# YceI family protein: minibinder substitutions

The target is a bacterial YceI family protein, and the binder is a 65-residue minibinder.

Target sequence: MWQRFELDPGRSEVRVVAQSSLHPIEATAKSVTGSFVATINKNDEVELPRGREAAGSLRIESSEFHSGNPLLDRETRRRLDTRRHPTIEGVLTGATATAGGYLLRGEVTCMGVTREVRGEVRLEARDGTIALHGSHGFDIRDWGIKPPRLLALKVHPDVEVQLQAVAIEVDG

Starting binder sequence: MSEKAFDELMKIMEDYERENPEFENLPLEEQIEKIKEAVREKYPLNPDISKEDAKQFERELDQLL

A model of the two together, with the target as the first chain:
Amino acid sequence: MWQRFELDPGRSEVRVVAQSSLHPIEATAKSVTGSFVATINKNDEVELPRGREAAGSLRIESSEFHSGNPLLDRETRRRLDTRRHPTIEGVLTGATATAGGYLLRGEVTCMGVTREVRGEVRLEARDGTIALHGSHGFDIRDWGIKPPRLLALKVHPDVEVQLQAVAIEVDG
Amino acid sequence: MSEKAFDELMKIMEDYERENPEFENLPLEEQIEKIKEAVREKYPLNPDISKEDAKQFERELDQLL
């Protein structure tokens, strides 16, 4: 009944929106990978295992965030210490159904620091695949990340992280 | 540009900002020109920064405009 789904890196991305002293900053990491356990029921609804039986993972290359400004991107890589910490990893630890989808609980490791996070996702079955949309606010200082600064540009520590992904059922 | 060269160039910029408290009140274009001048003066004294690295850093500063 439960099946494994893998994110399609070509159709999966994380977008970070941050305010700054000048203008909003948007940075996107494409080629997000991961997997999770789910089923598509008789009504084409996506179901996740209950509570702590929820299983899944997410991986982002920390150097792959691109904002459109190469100097800001290099400063961001410095602030994320991407040489020592080349990946940002998430592990799903719980799921609770909501009216609009699921409230997920997980652990995100960034810069060697692991923090519990929560976020809502909407899951939609589409021709045997699962489309995922999620958004949640984070304070990057929880991971010890100092906000990027570049001349008059000072990025605020409160960021919105948006996941948009497509997952494909895998055999096995 | 290597990460070492980038770190040294960022240090030049950060030192300039620290040493010149009125800098933050300048328009962005003037901030960029002041940083370019500081880079040109200091990069030859630093074996970790090539001329090509300094020129690339200056082009990327211009992209903020």

Every structure and every binding effect described here is computed; none has been measured. "The parent" is the best design so far, and each trial is compared with it.

## Trial 1: glutamine in place of Glu17

Glutamine in place of Glu17 is predicted to leave binding about level with the parent, so Glu17 stays. The residue sits on the binder's first helix, at the edge of the interface, where its only target neighbor is Leu151, and the contact is slight. Glutamine has nearly the same size and shape but no charge, and it makes the same slight contact. The likely reading is that the negative charge does little for binding here, since no positively charged target residue is paired with it.

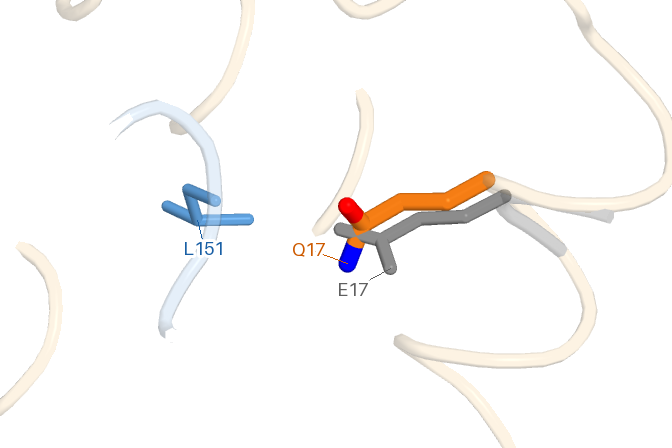
Glutamine in place of Glu17, beside the target's Leu151; the old side chain is gray, the new one orange and the target blue. These views use one predicted model apiece and draw its polar contacts as dashes; the discussion ignores those that don't recur across predictions.

## Trial 2: arginine in place of Glu17

Arginine in place of Glu17 performs about the same as the parent in silico, and Glu17 is kept. The swap reverses the charge on this first-helix position. In the parent, Glu17 lightly touches the target's Leu151; the new arginine instead lies close to the target's Arg149, another positive charge. Elsewhere, the binder's Glu14 loses its salt bridge with the target's Arg78. Both changes look unfavorable on paper, yet the predicted effect is flat, and the contacts do not explain why.

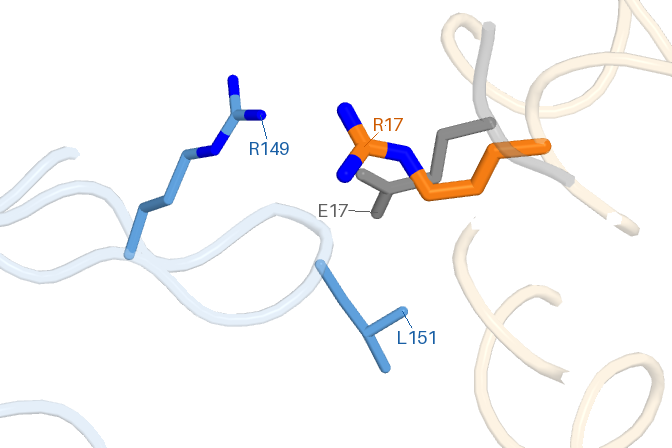
Arginine in place of Glu17, with the target's Arg149 and Leu151.

## Trial 3: glycine in place of Met13

Glycine in place of Met13 is predicted to weaken binding, and the parent is unchanged. Met13 is on the first helix, where its long, flexible, nonpolar side chain rests against the target's Leu150 and Leu151. Glycine has no side chain to offer those leucines, and the model does not place it reliably against the target. The loss of nonpolar contact is the probable cause, though glycine also tends to loosen a helix.

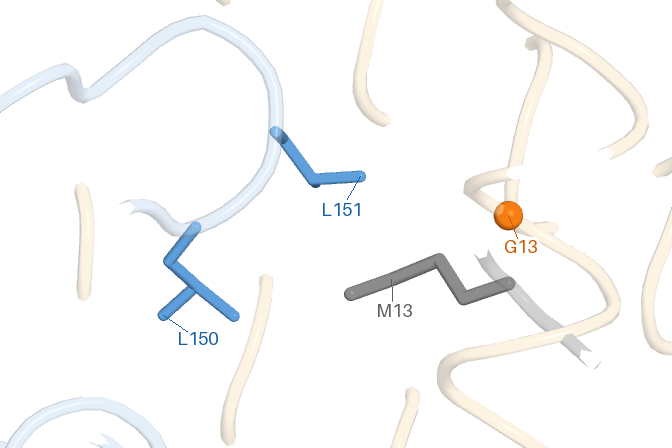
Glycine in place of Met13, with the target's Leu150 and Leu151.

## Trial 4: histidine in place of Asp7 and tyrosine in place of Leu64

With histidine in place of Asp7 and tyrosine in place of Leu64, the design underperforms the parent in silico, and neither substitution is kept. Asp7, on the first helix, has only loose contact with the target's Arg78 and Arg83. Leu64, near the end of the fourth helix, lies against the target's Leu150. Neither new side chain is placed with confidence, so the contacts cannot show what went missing. Histidine gives up a negative charge near arginines, and tyrosine is bulkier and more polar than leucine; either could be expected to hurt, and the trial does not separate them.

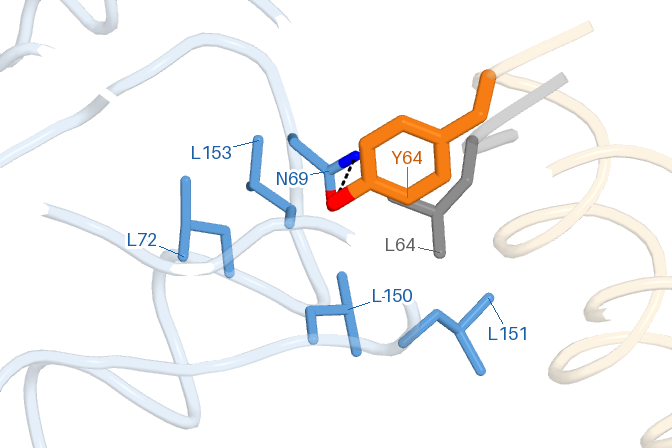
Tyrosine in place of Leu64, with the target's Asn69, Leu72, Leu150, Leu151 and Leu153.

## Trial 5: valine in place of Leu61 and glycine in place of Gln63

Valine in place of Leu61, combined with glycine in place of Gln63, is predicted to neither boost nor diminish binding noticeably. The parent keeps both original residues. On the fourth helix, Leu61 rests on the target's Leu71, and the smaller valine still does. Gln63 has slight contact with the target's Asn69 and Pro70; as glycine, it forms a backbone hydrogen bond to Asn69.

The surroundings shift too. The binder's Glu60 and Leu64 gain backbone hydrogen bonds, to the target's Asn69 and His23 respectively, and Leu28 reaches the target's Leu22, but Glu60 loses its salt bridge with the target's Arg74. These gains and losses may roughly cancel.

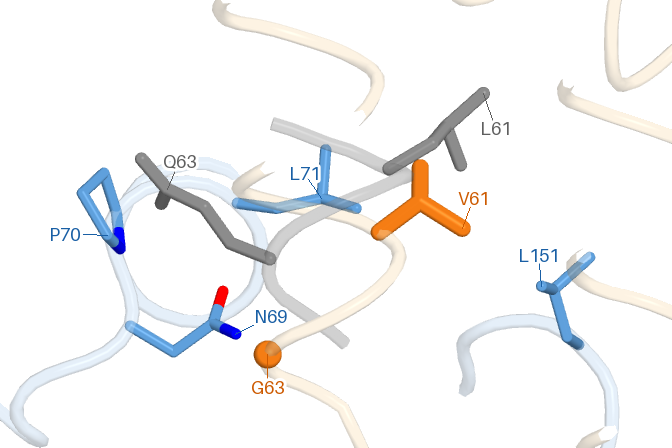
Valine in place of Leu61 and glycine in place of Gln63, with the target's Asn69, Pro70, Leu71 and Leu151.

## Trial 6: methionine in place of Glu60 and glycine in place of Gln63

Methionine in place of Glu60, together with glycine in place of Gln63, outperforms the parent in silico by a large margin. Both substitutions are carried forward.

Glu60, on the fourth helix, sits against the target's Pro70 and forms a salt bridge with the target's Arg74. Methionine gives up that salt bridge but covers both Pro70 and Leu71, while its backbone hydrogen-bonds to the target's Asn69. Gly63 keeps only a light contact with Asn69. Nearby, the binder's Asp7 takes up a salt bridge with Arg74, and Leu64 gains a backbone hydrogen bond to the target's His23 and contact with Leu72. Glu14 loses its salt bridge with Arg78.

An uncharged side chain probably suits the nonpolar surface of Pro70 and Leu71 better than glutamate does. Still, the two substitutions arrive together, so the gain cannot be assigned to either one.

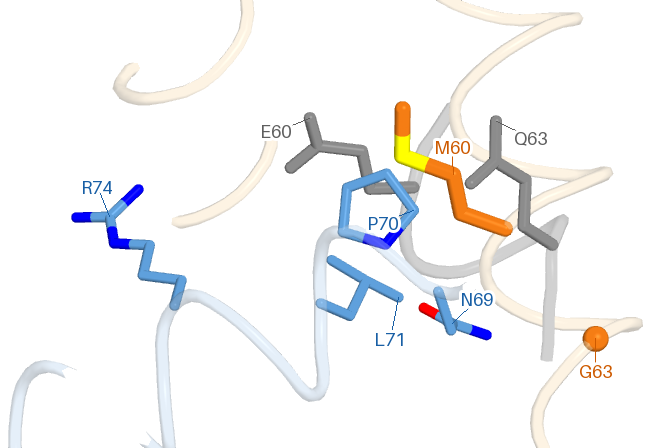
Methionine in place of Glu60 and glycine in place of Gln63, with the target's Asn69, Pro70, Leu71 and Arg74.

## Trial 7: tryptophan in place of Met10

Tryptophan in place of Met10 is predicted to strengthen binding over the parent, and it is carried forward alongside Met60 and Gly63. Position 10 is on the first helix, facing the target's Leu71 and Arg74. Methionine makes only light contact with them in this parent. Tryptophan settles firmly against both and also reaches the target's Leu150. The added contact fits the predicted gain, although this one comparison does not show that an aromatic ring is required.

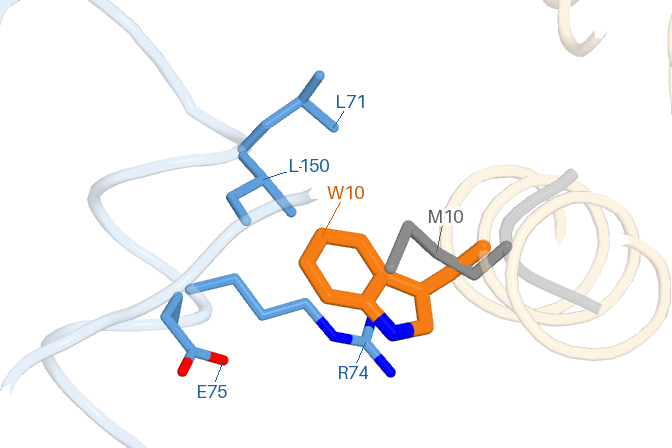
Tryptophan in place of Met10, with the target's Leu71, Arg74, Glu75 and Leu150.

## Trial 8: valine in place of Trp10

Valine in place of Trp10 is expected to make little difference, and tryptophan remains in the parent. The contacts change more than the outcome does. Trp10 spans the target's Leu71, Arg74 and Leu150, while the much smaller valine keeps only Arg74. Around it, the salt bridge to Arg74 passes from the binder's Asp7 to its Glu14. That exchange may help offset the lost contact. In any case, the prediction does not make a large ring essential at this position.

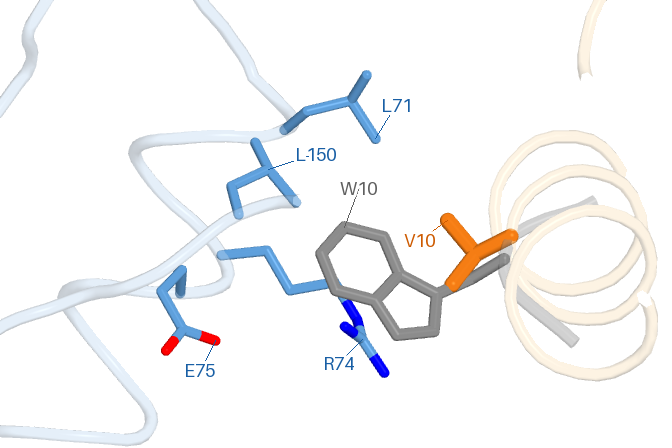
Valine in place of Trp10, with the target's Leu71, Arg74, Glu75 and Leu150.

## Trial 9: methionine in place of both Leu26 and Phe57

Methionine in place of Leu26 and also in place of Phe57 is predicted to diminish binding, so the parent keeps both original residues. Leu26 lies in a loop, with slight contact to the target's Ala152 that methionine preserves. Phe57, on the fourth helix, rests against the target's Leu71, and its replacement has no lasting contact with the target.

The binder's Glu3 gains a salt bridge with the target's Arg74 and Leu9 reaches Leu71, while Glu17 loses its contact with Leu151. The lost aromatic contact at position 57 is the likelier cause, but the pair was not tested apart.

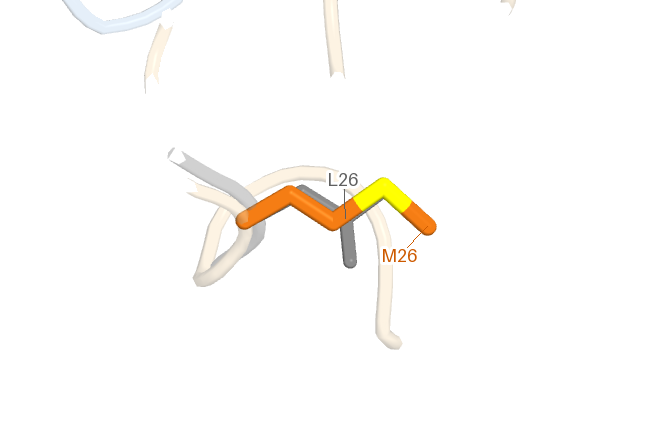
Methionine in place of Leu26; no target residue is close enough to be drawn.

## Trial 10: glutamine in place of Leu64

Glutamine in place of Leu64 falls far below the parent in silico, and Leu64 stays. Near the end of the fourth helix, Leu64 rests against the target's Leu150, and its backbone hydrogen-bonds to the target's His23. Glutamine loses both interactions. It hydrogen-bonds to Asn69 instead and touches Leu71 and Leu151.

Other binder contacts weaken as well: Phe57 leaves Leu71, Glu17 leaves Leu151, and Met60 loses its backbone hydrogen bond to Asn69, although Trp10 gains contact with Glu75. A polar side chain is probably a poor match for a surface this rich in leucine, even with a new hydrogen bond.

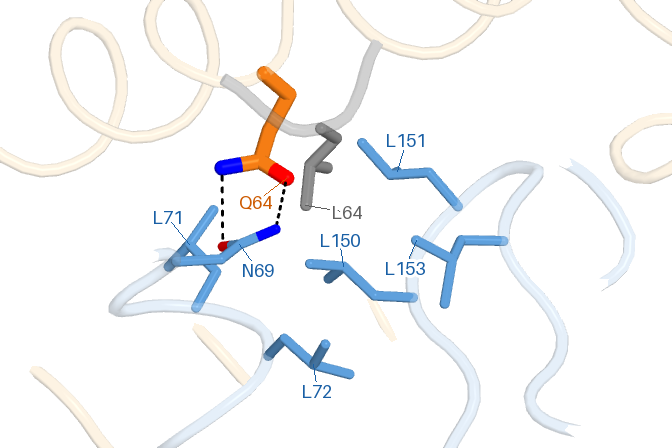
Glutamine in place of Leu64, with the target's Asn69, Leu71, Leu72, Leu150, Leu151 and Leu153.

## Trial 11: methionine in place of Phe6 and tyrosine in place of Leu26

Methionine in place of Phe6, paired with tyrosine in place of Leu26, is predicted to bind about as well as the parent, which is left unchanged. Phe6, on the first helix, covers the target's Pro70, Leu71 and Arg74. Methionine keeps Leu71 and Arg74 but gives up Pro70. In the loop, tyrosine has the same slight contact with the target's Ala152 as Leu26 did, and the binder's Leu64 gains contact with Asn69. Methionine is also nonpolar, which may be why the swap is tolerated.

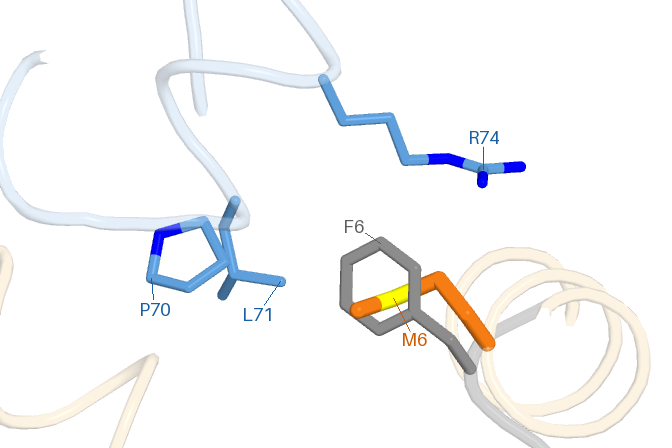
Methionine in place of Phe6, with the target's Pro70, Leu71 and Arg74.

## Trial 12: glutamine in place of both Trp10 and Gly63

Glutamine in place of Trp10 and also in place of Gly63 is expected to hurt binding, and the parent keeps Trp10 and Gly63. On the first helix, Gln10 still touches the target's Leu71 and hydrogen-bonds to Arg74, but it no longer reaches Leu150. On the fourth helix, Gln63 has only light contact with the target's Gly68 and Asn69. The binder's Glu3 gains a backbone hydrogen bond to Arg74. Replacing a nonpolar side chain with a polar one at position 10 may explain the drop, but the change at 63 could contribute.

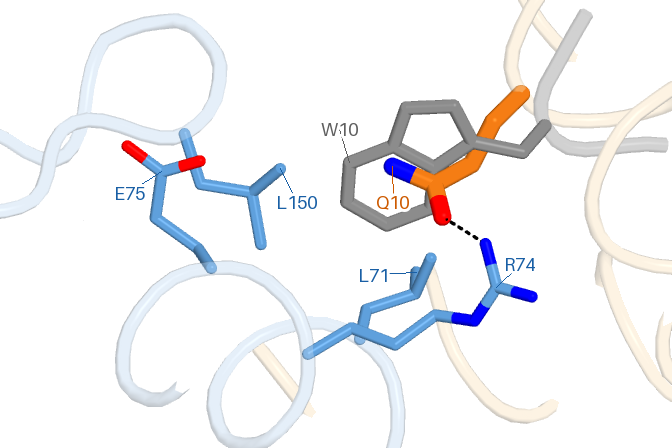
Glutamine in place of Trp10, with the target's Leu71, Arg74, Glu75 and Leu150.

## Trial 13: histidine in place of Met60

Histidine in place of Met60 roughly matches the parent in silico, and methionine is retained. The contacts also match: each residue lies against the target's Pro70 and Leu71, and each has a backbone hydrogen bond to Asn69. Histidine is more polar than methionine, but its flat ring can still cover a nonpolar surface, which probably accounts for the even result.

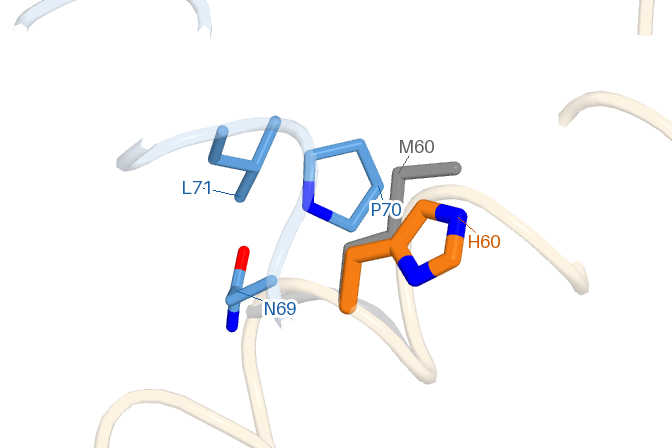
Histidine in place of Met60, with the target's Asn69, Pro70 and Leu71.

## Trial 14: lysine in place of both Glu3 and Glu17

Lysine in place of Glu3 and also in place of Glu17 is predicted to have no clear effect, and the parent keeps both glutamates. Both positions are on the first helix. Residue 3 has no lasting contact with the target before or after the change. At position 17, glutamate lies against the target's Leu151, and lysine touches it only lightly. The even result suggests that neither negative charge is needed.

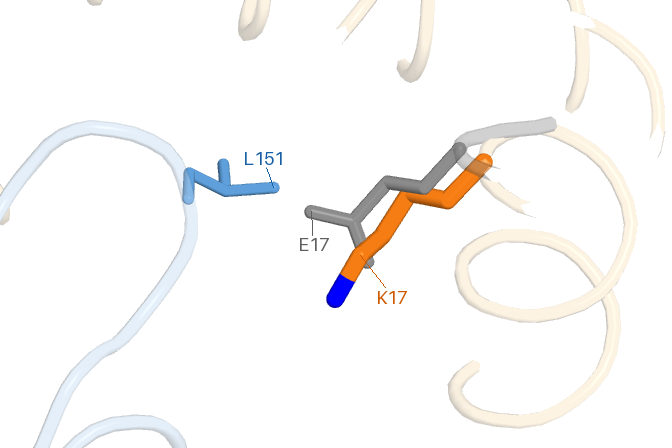
Lysine in place of Glu17, with the target's Leu151.

## Trial 15: methionine in place of Ile32 and tryptophan in place of Leu65

Methionine in place of Ile32, along with tryptophan in place of Leu65, underperforms the parent in silico, and neither is adopted. Ile32, on the third helix, lightly contacts the target's Leu151, and methionine does the same. Leu65, the binder's last residue, is lightly in contact with the target's Leu22 and His23, as is tryptophan. The only recorded loss is Glu17's contact with Leu151. That is thin evidence, and the contacts do not really explain the decline or show which substitution matters.

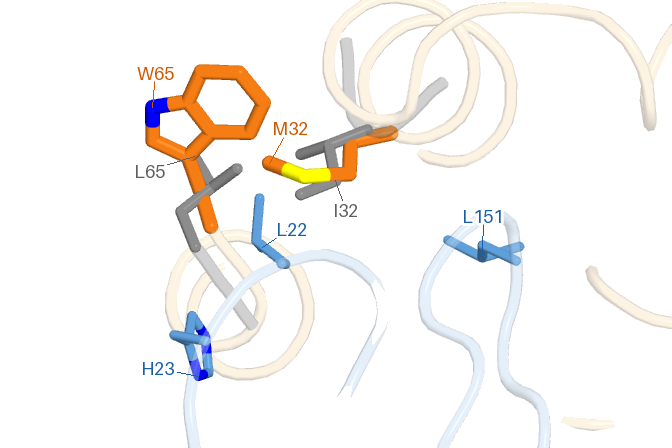
Tryptophan in place of Leu65 and methionine in place of Ile32, with the target's Leu22, His23 and Leu151.

## Trial 16: tyrosine in place of Phe6

Tyrosine in place of Phe6 is predicted to weaken binding, so phenylalanine stays. The two side chains differ by a single hydroxyl group. Phe6 lies on the target's Pro70, Leu71 and Arg74; tyrosine holds on to Leu71 and Arg74, and its side chain hydrogen-bonds to the backbone of Pro70. The binder's Leu64 also gains contact with Asn69. The added hydrogen bond does not rescue the prediction, perhaps because the polar hydroxyl fits poorly at this largely nonpolar spot.

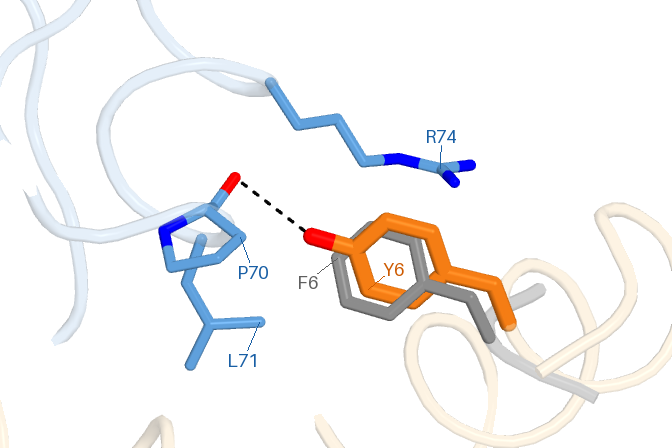
Tyrosine in place of Phe6, with the target's Pro70, Leu71 and Arg74.

## Trial 17: alanine in place of Asp7 and phenylalanine in place of Leu61

Alanine in place of Asp7, combined with phenylalanine in place of Leu61, is predicted to diminish binding severely, and the parent stands. Asp7, on the first helix, forms a salt bridge with the target's Arg74; alanine cannot, and only grazes it. On the fourth helix, phenylalanine keeps Leu61's contact with the target's Leu71 and adds Leu151. The binder's Leu64 gains contact with Asn69, while Glu17 loses Leu151. The missing charge pair is a plausible cause, but the bulkier ring at 61 may also disturb the fit, and the trial cannot divide the blame.

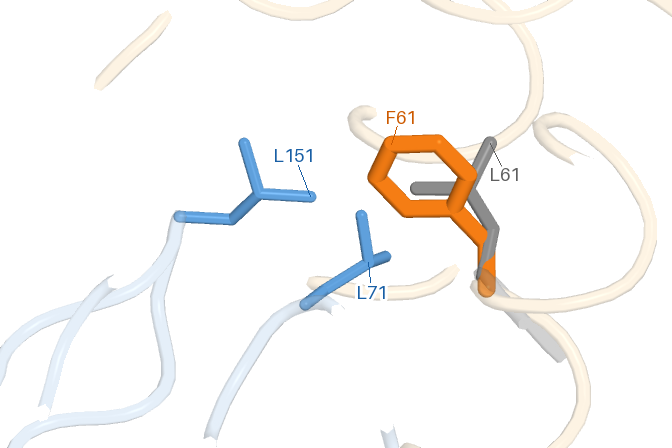
Phenylalanine in place of Leu61, with the target's Leu71 and Leu151.

## The final design

The best design overall is the parent left standing after the last trial. It carries tryptophan at 10, methionine at 60 and glycine at 63, and is predicted to bind far better than the starting design.

Final binder sequence: MSEKAFDELWKIMEDYERENPEFENLPLEEQIEKIKEAVREKYPLNPDISKEDAKQFERMLDGLL

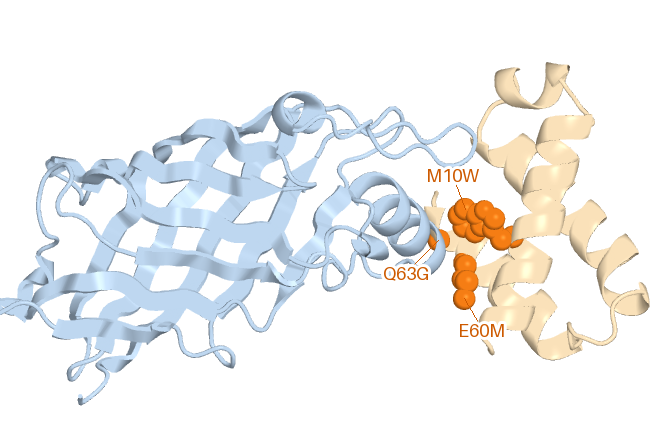
The whole final complex, with the target pale blue, the binder pale orange and the side chains that differ from the start shown as orange spheres.

## What this target wants from a binder

The predictions favor a mostly nonpolar binder face, built from the first and fourth helices, against the target's Pro70, Leu71, Leu150 and Leu151. Leucine is the best choice tried at position 64: glutamine alone is strongly disfavored, and tyrosine appears in a pair that does worse. Position 6 favors phenylalanine over tyrosine and seems to accept methionine. Position 13 needs a real side chain, and methionine serves well there.

At position 10, tryptophan improves on methionine, but valine does about as well as tryptophan, so the predictions favor a nonpolar residue without demanding a ring. Glutamine looks poor there, though it was tested only alongside a change at 63. At position 60, methionine and histidine perform alike. Methionine's advantage over glutamate is likely but not isolated, because glycine at 63 arrived with it. Phenylalanine at 57 and leucine at 61 are sensible to keep, with similar doubt, since their replacements were tested only in pairs.

The target's Arg74 offers a place for a negative charge. Asp7 fills that role in the final design, and the trial that removes it does much worse, although position 61 changes at the same time. Position 17 tolerates glutamate, glutamine, arginine and probably lysine, so it is a freer choice.

The main things to avoid are polar side chains facing the leucines and the loss of side chains that cover them. A new hydrogen bond is not enough by itself: the substitutions at 6 and 64 each gain one and are still predicted to bind less well.